Designing a minibinder for a Nocardiopsis alba protein

The target is the peptidoglycan binding domain protein from Nocardiopsis alba.

Target sequence: MIDGQLASLTARATQRALVVKVDGTWEKETVRAMQRRCWPAGSAVDGLLGPQTVRAVQRRVGAGVDGVWPSIRSVANSGIVTFNTAARSETTRKLQKALNSGKF

Starting minibinder: NETLDLLERYAGDNPDNRRRYRRLRRRIERFEREARRRPPSAEERYRAFNAILDLIDILLKTGSMSADQARHVIRLAQRIQQ

Here is the predicted structure of the unmutated complex.
Amino acid sequence: MIDGQLASLTARATQRALVVKVDGTWEKETVRAMQRRCWPAGSAVDGLLGPQTVRAVQRRVGAGVDGVWPSIRSVANSGIVTFNTAARSETTRKLQKALNSGKF
Amino acid sequence: NETLDLLERYAGDNPDNRRRYRRLRRRIERFEREARRRPPSAEERYRAFNAILDLIDILLKTGSMSADQARHVIRLAQRIQQ
Repeated sequence: MIDGQLASLTARATQRALVVKVDGTWEKETVRAMQRRCWPAGSAVDGLLGPQTVRAVQRRVGAGVDGVWPSIRSVANSGIVTFNTAARSETTRKLQKALNSGKF
Repeated sequence: NETLDLLERYAGDNPDNRRRYRRLRRRIERFEREARRRPPSAEERYRAFNAILDLIDILLKTGSMSADQARHVIRLAQRIQQ
């Protein structure tokens, strides 16, 4: 579904594409895999979903590259990422499109 | 409210964290009272959830809560968005 909502289905589909544990919860392992998939070789891979990682995801999925992803919130430096399931965002729509077409 | 009970426990004896917990409790209780009168919007649900995350951030930063404990409380609190 391409509705821009980041919730359990999209979170798990992302984990499947990244070949990590598929539990619907984005933490350091998932974020590190995301960083490895989206960043140039040699970049630091810290497992924290910050603005630079968001820009890398946006660039990869063809969204506007502004480092702002309204559908997510990082919880301190714990590595835990939570979702704003009320948000509908272009970054999430583009991610869903990439996942559905096998291009993430 | 299991989420609030856990957060009270993790706020512990720290006076600042106890004040933050009491403010959050009043906000969540207001949210729950209004929810009984009419269903809250998705945005209202997220604001309540986000207020819980604000306290969790502080408890993590002050060492009053572990990442494992935060994960558990977040999973419980996520139901607010359902």

All structures here were modelled, and every effect on binding is a computed estimate that no experiment has tested.

We began with Ile74Val in the binder's fourth helix, and it ranked lower than the starting design. Isoleucine had rested against the target's Val75, Ile80 and Thr82, whereas valine, one carbon smaller, only grazed the latter two. In these surroundings, the extra reach apparently mattered.

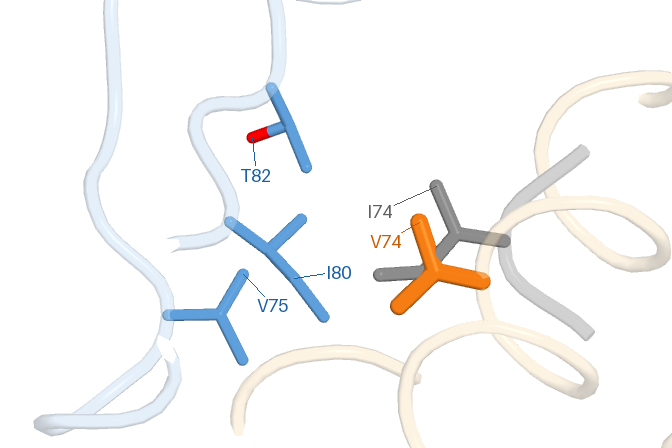
Ile74Val beside the target's Val75, Ile80 and Thr82, with the old side chain gray, the new one orange and target residues blue. Here and below, any dashes link polar atoms that lie close in one sampled model; the text follows the consensus of the predictions, so the two can differ.

Round two tried Arg71Trp on the same helix, and it underperformed badly in silico. Arginine had lain against the target's loop residue Glu27 and formed a salt bridge with it. Tryptophan is bulky and uncharged, which may explain why no reliable bound structure emerged.

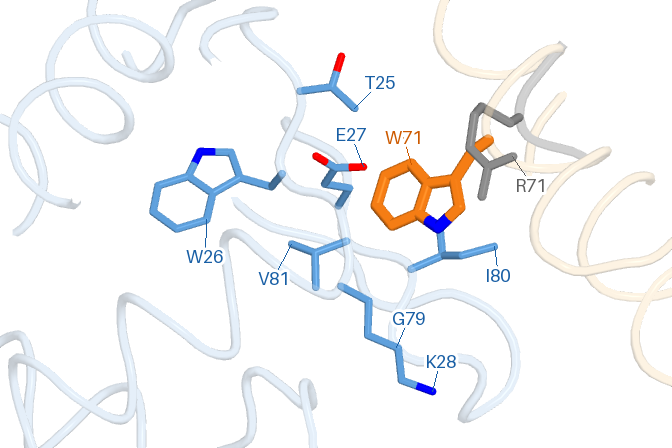
Arg71Trp with the target's Thr25 to Lys28 and Gly79 to Val81.

Next, Leu53Asp in the third helix came out far behind in the prediction. Leucine had nestled against the target's strand residues Arg73 and Thr82, and the variant could not be placed with confidence. Even with an arginine nearby, this spot seemed to need a nonpolar side chain.

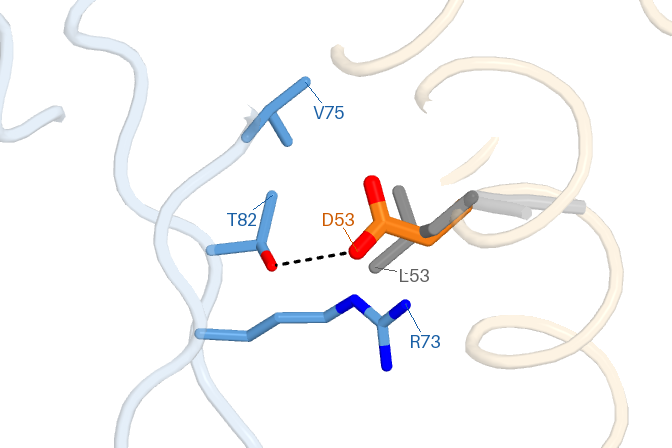
Leu53Asp with the target's Arg73, Val75 and Thr82.

Round four combined Asp57Tyr with Ile74Val and ranked much lower, leaving the binding mode uncertain. Asp57, in the third helix, had made a salt bridge to the target's Arg73 and a hydrogen bond to its Ala76 backbone. Valine alone had cost less, so removing that acid probably added to the damage.

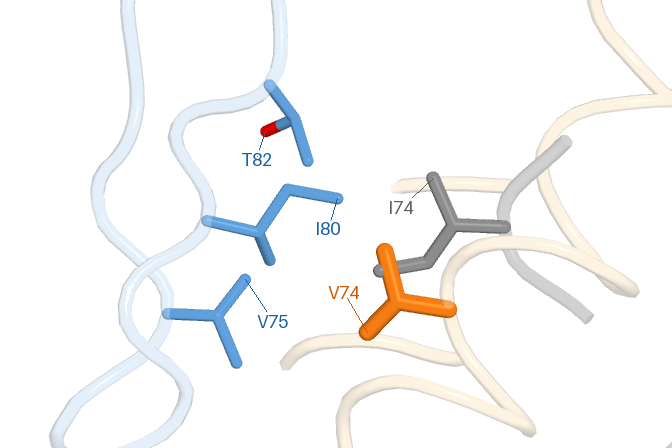
The Ile74Val swap with the target's Val75, Ile80 and Thr82.

Tyr46Asp and Gln81Phe, tried together, were predicted to weaken binding greatly. In the third helix, aspartate kept tyrosine's contact with the target's Asn84 and added hydrogen bonds to Thr85 and Ala86 in that loop. In the fourth, phenylalanine found no stable partner, where glutamine had hydrogen-bonded to the target's Phe83 and Thr85. Contacts shifted elsewhere too, and neither swap could be blamed alone.

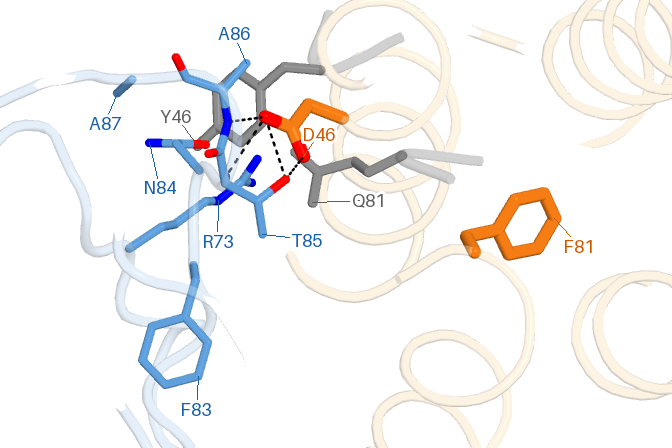
Tyr46Asp and Gln81Phe with the target's Arg73 and Phe83 to Ala87.

In round six, Ile74Gln fell far behind the starting design. No dependable complex was modelled, suggesting that a polar amide was a poor substitute for isoleucine against the target's hydrophobic Val75 and Ile80.

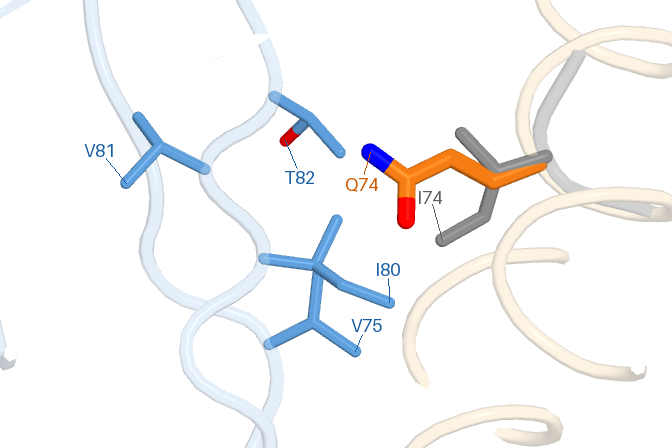
Ile74Gln, laid onto the earlier design's pose, with the target's Val75, Ile80, Val81 and Thr82.

Ala70Leu, in the fourth helix, also ranked much lower. Alanine had just brushed the target's Ile80, and with leucine the binder had no convincing placement. There may have been too little room for a larger side chain.

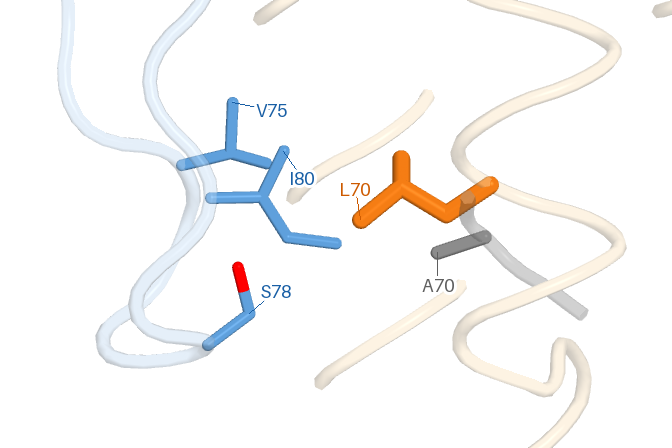
Ala70Leu with the target's Val75, Ser78 and Ile80.

Round eight brought Ile74Ser, which underperformed by a wide margin in silico. Serine made only glancing contact with the target's Val75 and Ile80. The binder's Arg75 gained a salt bridge to the target's Glu27, but this apparently could not replace the hydrophobic packing. The starting design remained the running best.

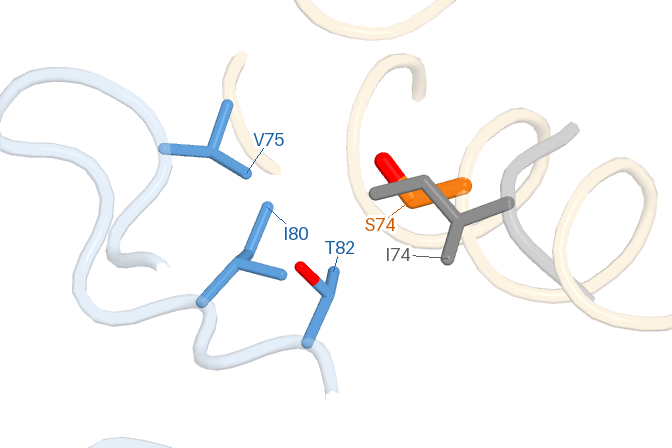
Ile74Ser with the target's Val75, Ile80 and Thr82.

Then came Asn50Asp in the third helix, which was predicted to strengthen binding. Asparagine's hydrogen bond to the target's Arg73 became a salt bridge, while a backbone hydrogen bond between the two residues persisted. Adding a complementary charge with almost no change in shape was the likely benefit. This variant became the running best.

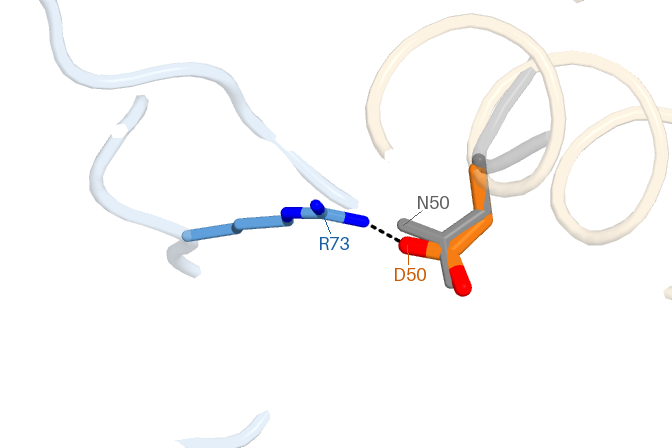
Asn50Asp with the target's Arg73.

Round ten added Glu43Tyr, also in the third helix, and came out behind in the prediction, so the swap was dropped. Both side chains merely skimmed the target's Ala86, and the contacts did not explain the difference.

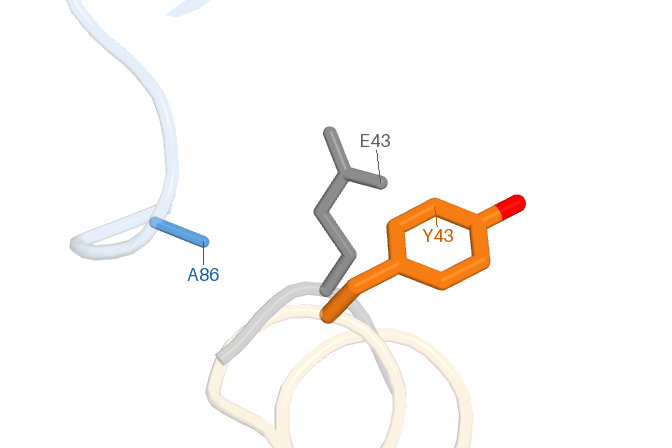
Glu43Tyr with the target's Ala86.

The pair Phe49Lys and Gln78Glu outperformed the running best in silico. In the third helix, lysine kept phenylalanine's packing against the target's Thr82 and added hydrogen bonds to that residue and the Phe83 backbone. In the fourth, glutamate hydrogen-bonded to the target's Thr82, where glutamine had only grazed Phe83. Some contacts disappeared, including that of the binder's Ile74 with the target's Thr82. Polar partners seemed to suit this strand, though the credit could not be divided, and both swaps were carried forward.

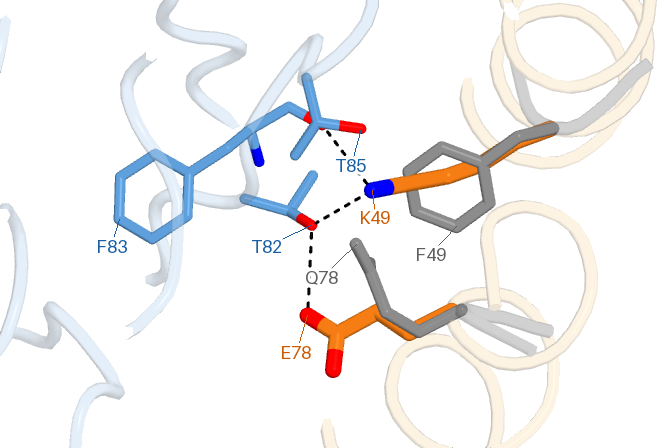
Phe49Lys and Gln78Glu with the target's Thr82, Phe83 and Thr85.

In round twelve, Tyr46Glu ranked far below the new running best. Glutamate still touched the target's Asn84 and gained hydrogen bonds to Thr85. However, the binder's Ala42 lost the target's Ala86, and its Lys49 lost the target's Thr82. The tyrosine ring may have held this end of the interface in a better arrangement.

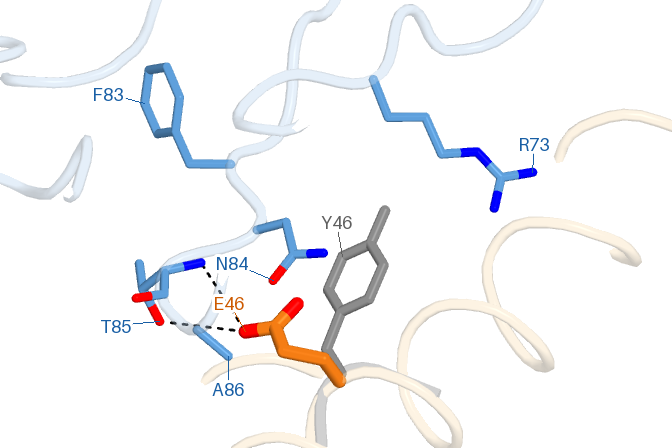
Tyr46Glu with the target's Arg73 and Phe83 to Ala86.

Asp57Glu was predicted to weaken binding sharply, conservative as the swap was. Glutamate retained both the salt bridge to the target's Arg73 and the hydrogen bond to its Ala76 backbone. Yet the binder's Leu60 and Lys61 lost contact with that alanine, and Leu60 shifted to the target's Asn77 and Ser78. The extra methylene plausibly altered how the helix met this loop.

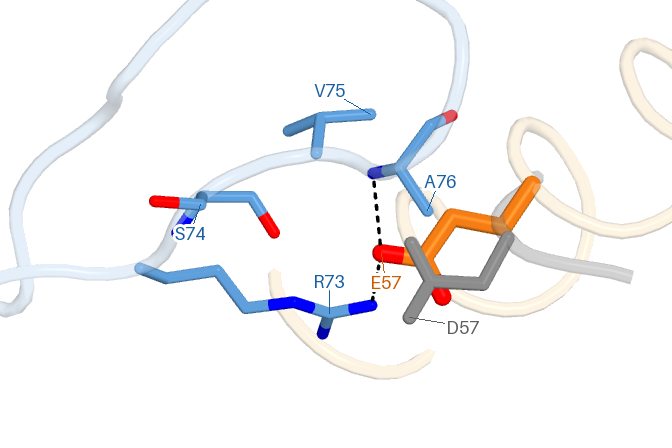
Asp57Glu with the target's Arg73, Ser74, Val75 and Ala76.

Round fourteen returned to Ile74Val, and this time it came out ahead in the prediction. In the running best, isoleucine had leaned on the target's Val75 and Ile80, whereas valine sat against Ile80 and Thr82. The binder's Arg75 also gained a hydrogen bond to the target's Val81 backbone, although some third-helix packing was lost. The swaps adopted since round one had presumably changed which size fitted, and valine was kept.

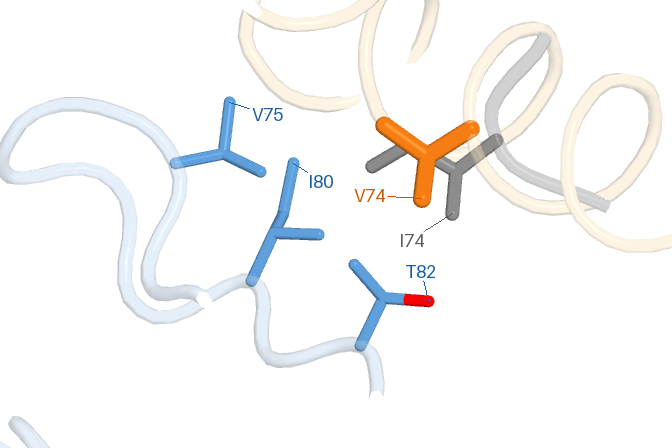
Ile74Val with the target's Val75, Ile80 and Thr82.

Tyr46Ser together with Asp57Leu ranked much lower and gave no trustworthy complex. The pair removed both the ring against the target's Asn84 and an acid paired with its Arg73. Either loss could have been responsible.

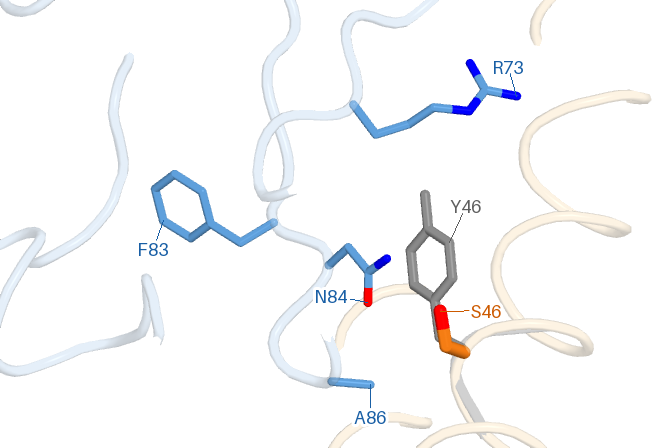
Tyr46Ser, laid onto the earlier design's pose, with the target's Arg73, Phe83, Asn84 and Ala86.

Round sixteen paired Lys49Ile with Leu60Arg, both in the third helix, and underperformed heavily in silico. Isoleucine hardly reached the target's Thr82 and could not make lysine's hydrogen bonds. Arginine replaced leucine's packing on the target's Ala76 with hydrogen bonds to the backbone of Ala76 and Asn77. Those gains apparently fell short of the losses, though neither swap was tested alone.

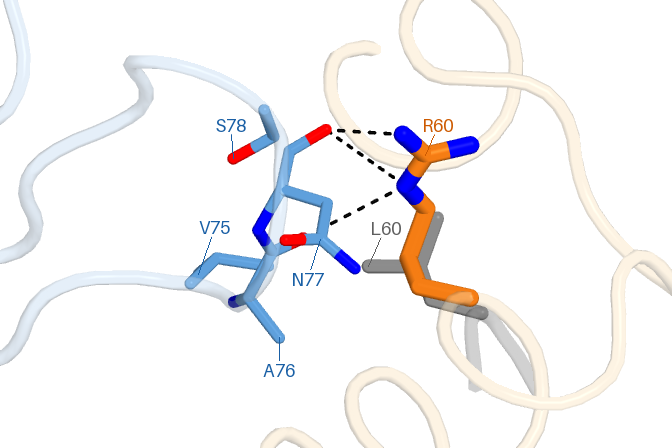
Leu60Arg with the target's Val75, Ala76, Asn77 and Ser78.

Asp54Glu with Leu60Phe, again in the third helix, came out far behind in the prediction. Glutamate lost aspartate's salt bridge to the target's Arg73, while phenylalanine kept the contact with Ala76 and extended to Asn77. The binder's Arg71 also lost its salt bridge to the target's Glu27. The broken charge pairs offered a plausible explanation, but the swaps' separate effects were unknown.

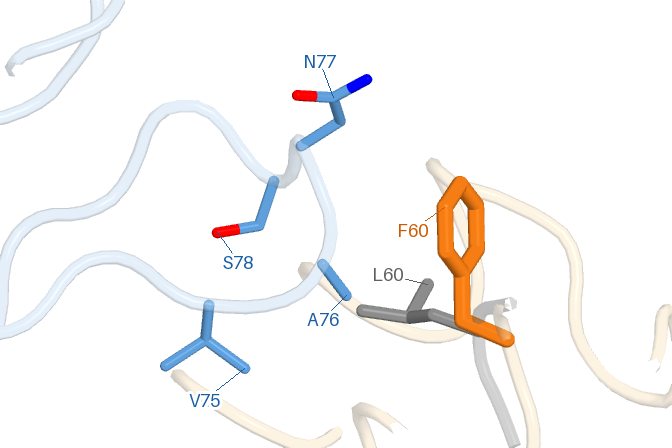
Leu60Phe with the target's Val75, Ala76, Asn77 and Ser78.

The overall best was therefore the design from round fourteen, carrying Phe49Lys, Asn50Asp, Ile74Val and Gln78Glu. It ranked far higher than the start, and its interface was predicted with confidence.

Final minibinder: NETLDLLERYAGDNPDNRRRYRRLRRRIERFEREARRRPPSAEERYRAKDAILDLIDILLKTGSMSADQARHVVRLAERIQQ

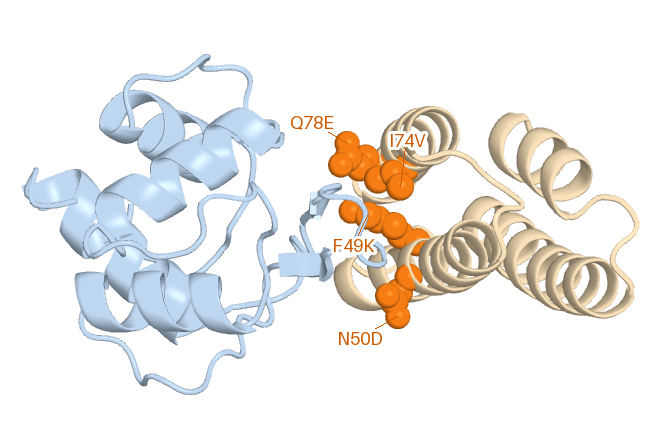
The whole final complex, with the target pale blue, the binder pale orange and the side chains that differ from the start as orange spheres.

So what did this target want? The predictions favored short acids around its Arg73, supplied by the binder's Asp50, Asp54 and Asp57, with nonpolar Leu53 alongside. Against the target's Ile80 and Thr82, they favored a branched hydrophobic residue at binder position 74, with the choice of valine or isoleucine depending on the rest of the interface. They also favored polar partners for the target's stretch from Thr82 to Thr85, provided by the binder's Lys49 and Glu78, adopted as a pair, and Gln81. Around this center, the binder's Arg71 and Arg75 paired with the target's Glu27, its Tyr46 rested on the target's Asn84, and its Leu60 on the target's Ala76.

The predictions disfavored polar side chains at binder position 74, an acid at 53, extra bulk at 70, a longer acid at 57, and giving up Arg71 or Tyr46. New hydrogen bonds often came with worse rankings when established contacts were lost, so a swap was best judged by its modelled effect on the whole interface.